Designing a nanobody against an MqsR family toxin

The target was a type II toxin-antitoxin system MqsR family toxin from Pseudomonadota: MVNEKWTPHTRLHVVKQLVLEGKVRTTGSALRYALAAGYREPVLQQMCDAILRLQPGDFYKSMTTLADHTIWQDVWHGHDGCMALYIKLTVIDDLLIVSYKEL

The starting nanobody, numbered sequentially like the target, was: QVQLVETGGGLVQAGGSLRLSCAASGNTSSIHVVGWYRQAPGKQRELVAAITSSGITYYADSVQGRFTISRDNAKNAVYLQMNSLTPEDTAVYFCNAKYSYRGGTGIREEYWGQGTQVTVSS

This is the structural model for those sequences.
């Protein structure tokens, strides 16, 4: 059972600052999904660009992981051109792109 | 390898303007983002402005509307136009470039310039 809330656990401006400071990583699965969606190298840069284009109204919800209810993950509905995106993020110290896929 | 050289710092009166330049040389093709940071005495270094390889720009709240970052790809240079300067803008300004590589899941390397002093007198 996961907990849910409808406010970002990490404010968007903090997320964007982490990206610009290079304090960002992606899971291998998120990277593979971006590749399958047609991203060319450098893939992480394009994923980061989509995050940098997010607006406050793109927020969907926040939820905890099943394994640890103290770890929150924020879900954003973004866009890269015509492609609608499901972007799941967590911040412990750095930003981790947990999921990155087409809606 | 990349070398970054900042120019354009100096002393200016409050309300004045300066234009900082960051010239990059070496293997610049994989630059992900170029940022300007500043560090005032006794304070932590802070991100002031950044521009990505795709042209997305960012500005700290304290400089929004006064500073403009831009890029000249032909010269491999990034500029920071600083207008309406106040004494609170006094700091050493550093250029920074960040890189990721093919298949990378994170930022691999970053490079810093030596810094250029900006002093705004009242």
């Amino acid at each position: 059972m996961v907990n849910e809330k409808w406010t970002p656990h990490t404010r968007l401006h903090v997320v964007k600052q982490l990206v610009l400071e290079g304090k960002v990583r992606t899971t291998g699965s998120a990277l593979r999904y971006a590749l399958a969606a047609g991203y060319r190298e450098p893939v992480l840069q394009q994923m980061c660009d989509a995050i940098l284009r997010l607006q406050p109204g793109d927020f969907y919800k926040s939820m905890t992981t099943l394994a640890d209810h103290t770890i929150w993950q924020d879900v954003w509905h973004g866009h890269d051109g015509c492609m609608a995106l499901y972007i799941k993020l967590t911040v412990i110290d750095d930003l981790l792109i947990v999921s990155y896929k087409e809606l | 390898q990349v070398q970054l050289v900042e120019t354009g710092g100096g002393l200016v009166q409050a309300g004045g303007s300066l234009r900082l330049s960051c010239a990059a040389s070496g293997n610049t093709s994989s630059i992900h983002v170029v940022g300007w940071y500043r560090q005032a005495p006794g304070k932590q270094r802070e991100l002031v402005a950044a521009i990505t390889s795709s042209g997305i720009t960012y500005y700290a709240d304290s400089v929004q509307g006064r500073f403009t970052i831009s890029r000249d790809n032909a010269k491999n240079a990034v500029y920071l136009q600083m207008n309406s300067l106040t004494p609170e803008d006094t700091a050493v300004y550093f250029c920074n470039a960040k890189y990721s590589y093919r298949g990378g899941t994170g930022i691999r390397e970053e490079y810093w310039g030596q810094g250029t002093q900006v002093t705004v007198s009242s």

All structures and binding effects here are computed predictions that only experiments could confirm.

Round 1 made the edit I56->P in CDR2, where isoleucine lay against the target's helical residues D49, L52 and R53. Predicted binding was weaker. Of these, proline reached only D49, probably because its short ring could not span the helix face, and the parent sequence stayed.

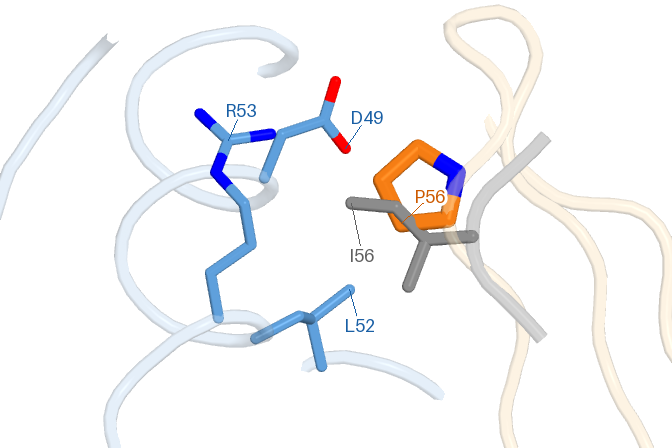
I56->P beside target D49, L52 and R53, with the old side chain gray, the new one orange and target residues blue. Here and below, any dashes link polar atoms that lie close in one sampled model; only those that persist from model to model count as bonds in the text.

Round 2 combined S54->N in CDR2 with S100->N in CDR3. S54 hydrogen-bonded to target D49, and S100 grazed target P42. Predicted binding was essentially unchanged. N54 kept the bond and N100 remained marginal, so these small polar residues seemed to do similar jobs. Neither edit was kept.

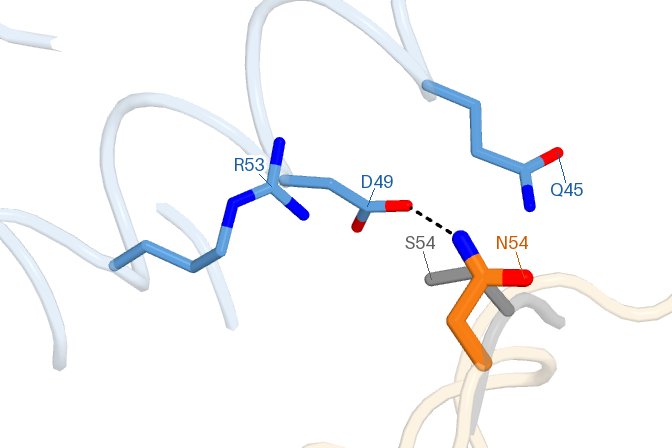
S54->N with target Q45, D49 and R53.

Round 3 tried S30->N in CDR1, Y58->L in CDR2 and T105->F in CDR3. On the target, S30 brushed Q45, Y58 rested on L20, and T105 made a backbone hydrogen bond with T26. The set gave a predicted loss and was dropped. L58 reached target K16, L20 and L52, but the binder moved, and CDR3 lost its bonds to T26 and E41. That loosening may have outweighed the new contacts.

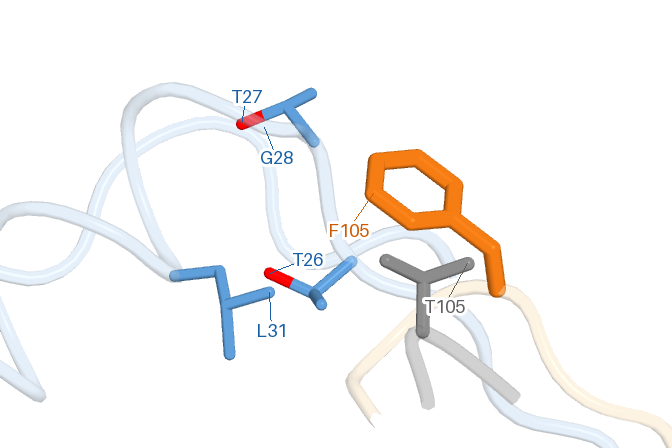
T105->F with target T26, T27, G28 and L31.

Round 4 tested H32->Y in CDR1. The histidine touched target Q45 and C48 and hydrogen-bonded to Q45. Predicted binding was stronger, and the edit entered the parent sequence. Tyrosine still covered both residues but bonded to target D49 instead. Its longer reach probably let the hydroxyl meet the carboxylate, a good acceptor, while the ring lay along the helix.

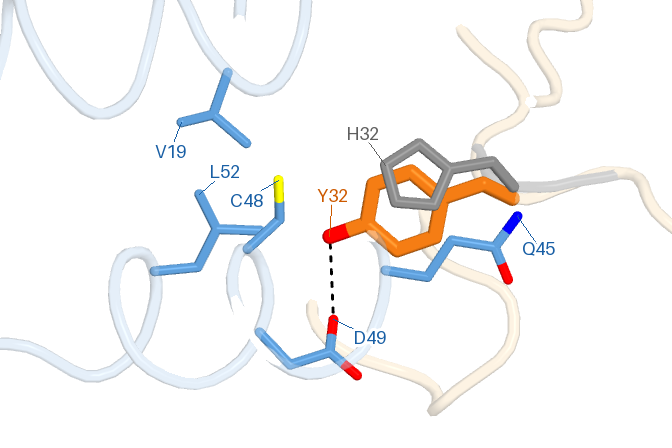
H32->Y with target V19, Q45, C48, D49 and L52.

Round 5 brought together Y32->R, T52->I in CDR2 and G103->S in CDR3. Y32 held target Q45, C48 and D49, T52 skimmed L20, D49 and L52, and the G103 backbone bonded to E41. A large predicted loss ruled them out. R32 formed a salt bridge with D49, but the binder shifted, S103 lost the E41 bond, and binder S54 and I56 left D49. The new charge pair apparently could not compensate.

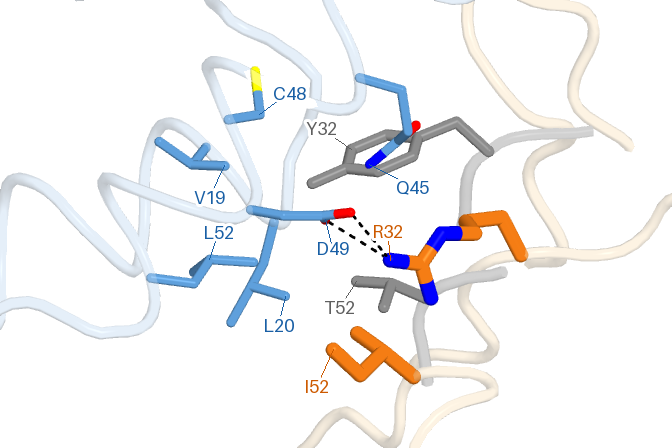
Y32->R and T52->I with target V19, L20, Q45, C48, D49 and L52.

Round 6 made Y32->L alone, replacing the ring that covered target Q45 and C48 and bonded to D49. Predicted binding weakened, so tyrosine stayed. Leucine retained only Q45, suggesting that hydrophobic bulk could not replace the ring's reach and polar tip.

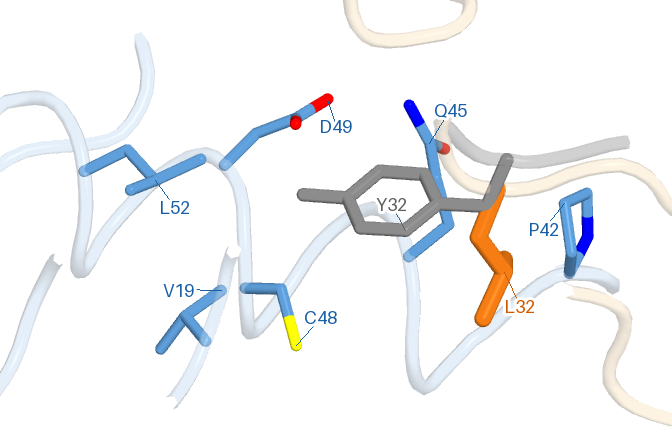
Y32->L with target V19, P42, Q45, C48, D49 and L52.

Round 7 tried G103->K, where the glycine backbone bonded to target E41. This made no real difference to predicted binding and was not kept. Lysine found no lasting partner despite the nearby acid, and neighboring R102 also left E41. The hold on that target loop therefore seemed dispensable.

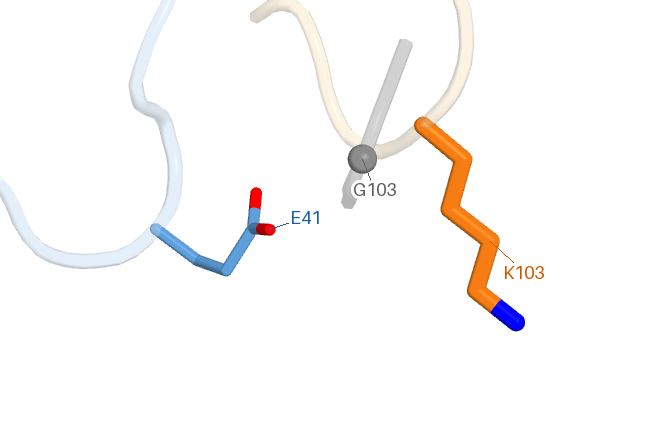
G103->K with target E41.

Round 8 introduced S54->Y at the serine that bonded to target D49. Predicted binding was much weaker, and the serine stayed. Y54 spread over target Q45, Q46 and D49, but both its own position and binder Y32 lost their bonds to D49. Since asparagine had been tolerated, the larger ring probably crowded this polar site.

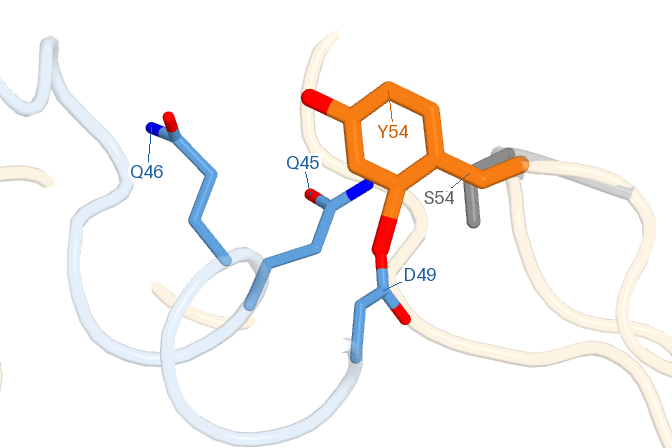
S54->Y with target Q45, Q46 and D49.

Round 9 paired Y32->I with I107->F in CDR3. Y32 engaged target Q45, C48 and D49, while I107 sat against G22. The pair was discarded after a large predicted loss. F107 added target V24 and L44, but I32, like leucine, kept only Q45. Losing tyrosine likely contributed, though the effect of F107 could not be separated.

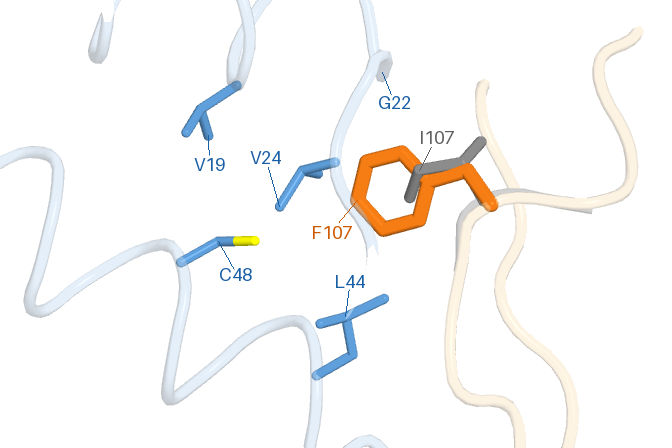
I107->F with target V19, G22, V24, L44 and C48.

Round 10 tested G106->S in CDR3, where glycine lightly touched target V24, R25 and L44. Predicted binding held level, and the parent sequence was retained. Serine settled against R25, a small contact at the edge of the site that apparently added little.

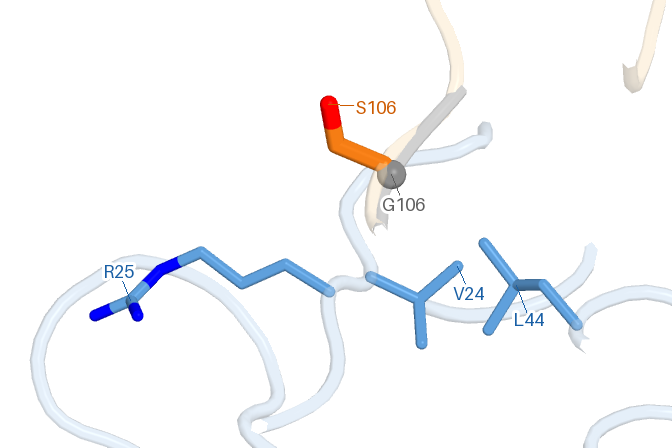
G106->S with target V24, R25 and L44.

Round 11 combined Y32->R with S54->H. Both old residues hydrogen-bonded to target D49, and Y32 also covered Q45 and C48. The result was a predicted loss, and neither was kept. H54 preserved its bond, but R32 turned to target P42 and Q45, and CDR3 lost contacts with G22, T26 and E41. Arginine's flexibility may have made it a poorer anchor than tyrosine.

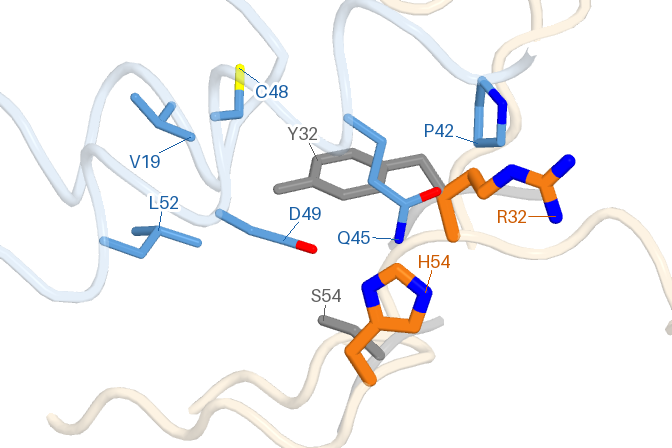
Y32->R and S54->H with target V19, P42, Q45, C48, D49 and L52.

Round 12 made Y58->W and S100->A. Y58 touched target H13 and L20 and bonded to Q17, while S100 grazed L44 and Q45. A large predicted gain carried both into the parent sequence. W58 covered target H13, K16, Q17 and L20 and hydrogen-bonded to H13, including its backbone, while A100 rested on Q45. Binder Y59 also bonded to H13, and framework D61 formed a salt bridge with target R11, although S54 lost its D49 bond. The broad indole plausibly anchored this helix, but the two edits were not tested separately.

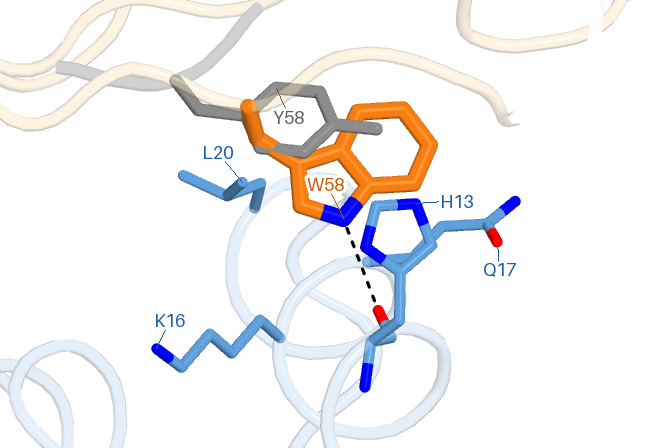
Y58->W with target H13, K16, Q17 and L20.

Round 13 changed CDR3 with K98->R, Y101->K and T105->Y. K98 touched target E21, and T105 brushed L44. Y101 lay against V24, L44 and Q45, bonding to G22 and Q45. Predicted binding stayed about the same, so none was adopted. K101 gave up those contacts, while R98 bonded to the backbone of target L20 and E21, and Y105 lay across T26, T27 and L31 with a backbone bond to T26. Gains and losses may have cancelled.

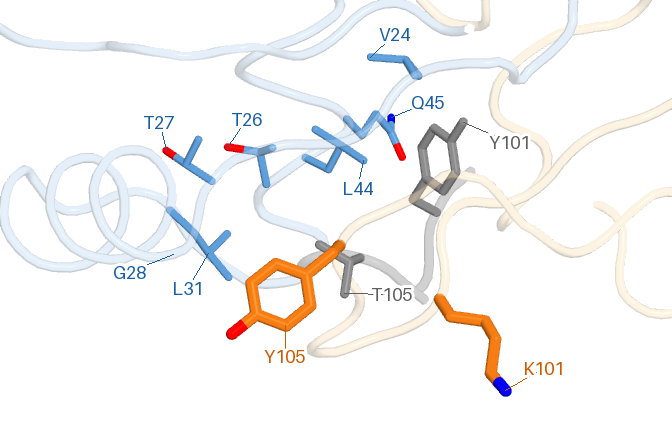
Y101->K and T105->Y with target V24, T26, T27, G28, L31, L44 and Q45.

Round 14 tried S30->N, T105->S and G106->N. Only T105 had any contact, a faint one with target L44. Predicted binding strengthened, and all three joined the parent sequence. The new residues' contacts did not explain this, since N106 merely grazed target R25 and the others had no stable partner. However, binder Y101 gained contact and a hydrogen bond with target V19, plus a backbone-to-backbone bond with Q45, so the edits may have helped seat CDR3 indirectly.

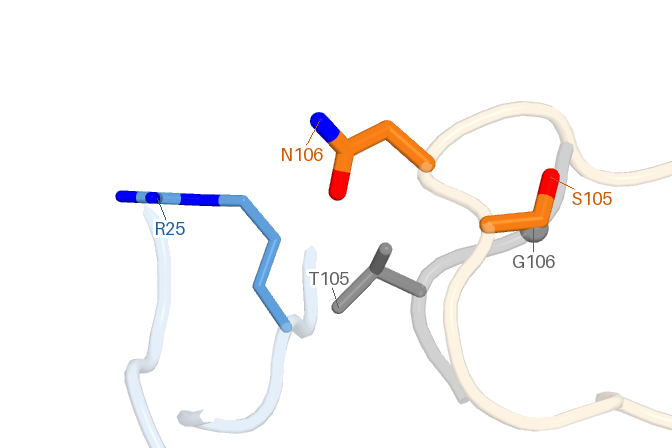
G106->N and T105->S near target R25, with the old binder superimposed on the new pose.

Round 15 made Y101->H. The tyrosine nestled among target V19, G22, V24, L44, Q45 and C48, bonding to the backbones of V19, G22 and Q45. Predicted binding was weaker, so tyrosine remained. Histidine left this pocket and only skimmed target E41 and P42. Being shorter and more polar, it probably suited the largely nonpolar lining less well.

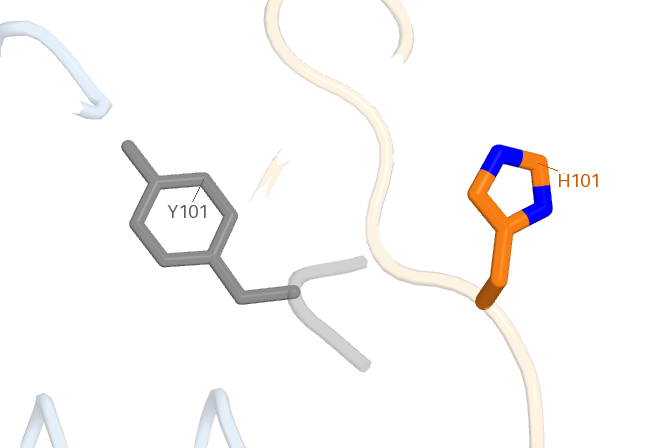
Y101->H with the old binder superimposed on the new pose and no target residue close enough to draw.

Round 16 combined A50->F in CDR2 with Y101->M and G103->H. A50 touched target L20, Y101 filled its pocket, and G103 bonded to E41. Predicted binding fell sharply, and the set was dropped. F50 still touched only L20, and H103 traded E41 for target L31. M101 stayed against G22, V24 and C48 but lacked the hydroxyl to bond with V19 and G22. That probably cost something, as may the added bulk at 50 and 103.

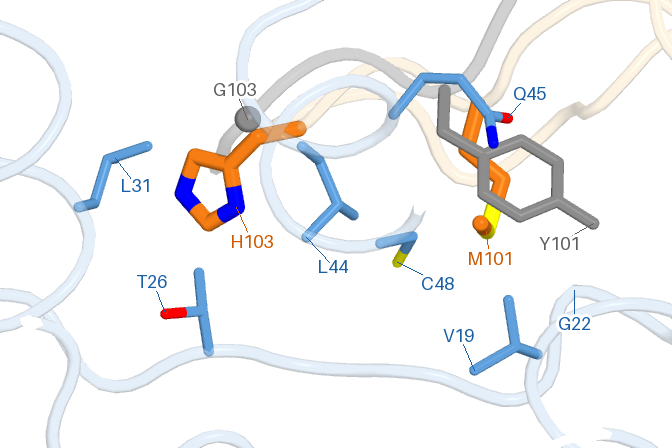
Y101->M and G103->H with target V19, G22, T26, L31, L44, Q45 and C48.

Round 17 paired Y32->N with W58->Y. Y32 lay against target Q45 and D49, bonding to D49, and W58 covered H13, K16, Q17 and L20, bonding to H13. This produced a large predicted loss, and the parent sequence stood. N32 reached only Q45, while Y58 covered the same residues as tryptophan but lost the bond to the H13 backbone. Shrinking both side chains likely loosened the grip on both helices.

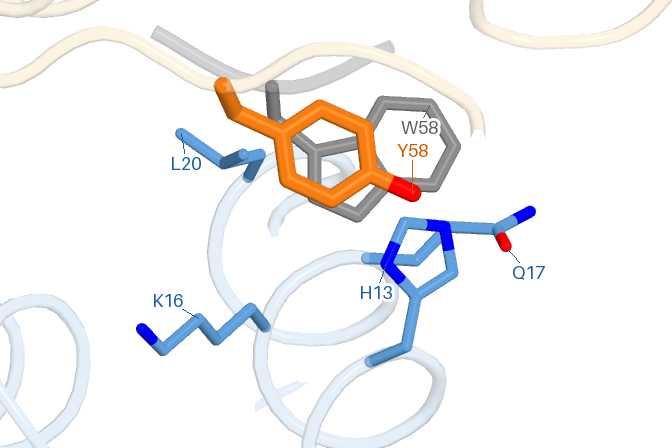
W58->Y with target H13, K16, Q17 and L20.

Round 18 tried V33->W in CDR1, S53->K in CDR2 and G103->A. V33 touched target L20, S53 brushed Q45, and G103 bonded to E41. Predicted binding was weaker, and none was kept. K53 found no partner, and A103 touched E41 without the bond. W33 spread over target V19, L20, Q45 and L52, while binder Y101 lost its hold on V19, suggesting that the two rings competed for space.

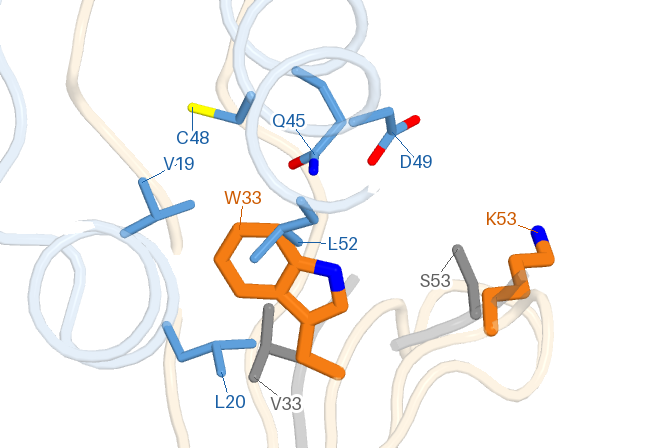
V33->W and S53->K with target V19, L20, Q45, C48, D49 and L52.

The best design came from round 14 and carried S30->N, H32->Y, Y58->W, S100->A, T105->S and G106->N. Its interface was modelled confidently, and its predicted binding was much stronger than the starting nanobody's.

Its sequence was: QVQLVETGGGLVQAGGSLRLSCAASGNTSNIYVVGWYRQAPGKQRELVAAITSSGITWYADSVQGRFTISRDNAKNAVYLQMNSLTPEDTAVYFCNAKYAYRGGSNIREEYWGQGTQVTVSS

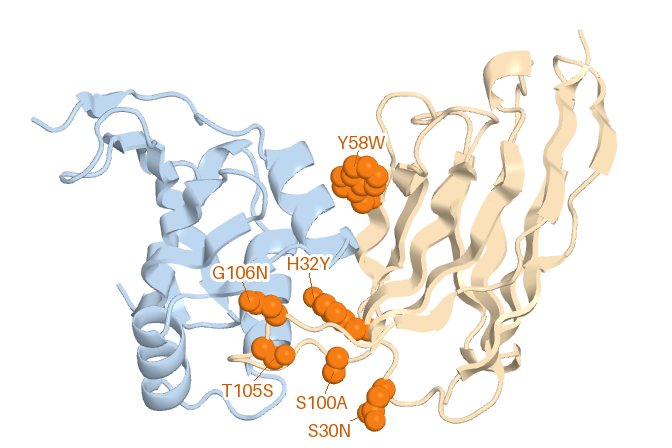
The final complex, with the target pale blue, the binder pale orange and side chains that differ from the start as orange spheres.

The predictions favored three aromatic anchors on the binder, each combining a broad ring with hydrogen bonding. Position 32 did best as tyrosine, lying over target Q45 and bonding to D49. Position 58 favored tryptophan along target H13, K16, Q17 and L20, supported by the Y59 backbone and the salt bridge from D61 to target R11. Position 101 favored tyrosine in the pocket between target V19, G22, V24, L44, Q45 and C48. Around these, binder V33 and A50 offered small nonpolar surfaces to target L20, and I56 reached L52.

The predictions went against aliphatic, charged or short polar replacements at 32, histidine at 101, proline at 56 and tyrosine at 54, where serine or asparagine sufficed. Large rings at 33 and 50 also looked unfavorable, though they appeared only alongside other edits. Extra contacts were a poor guide when they came at the expense of an anchor's hydrogen bonds.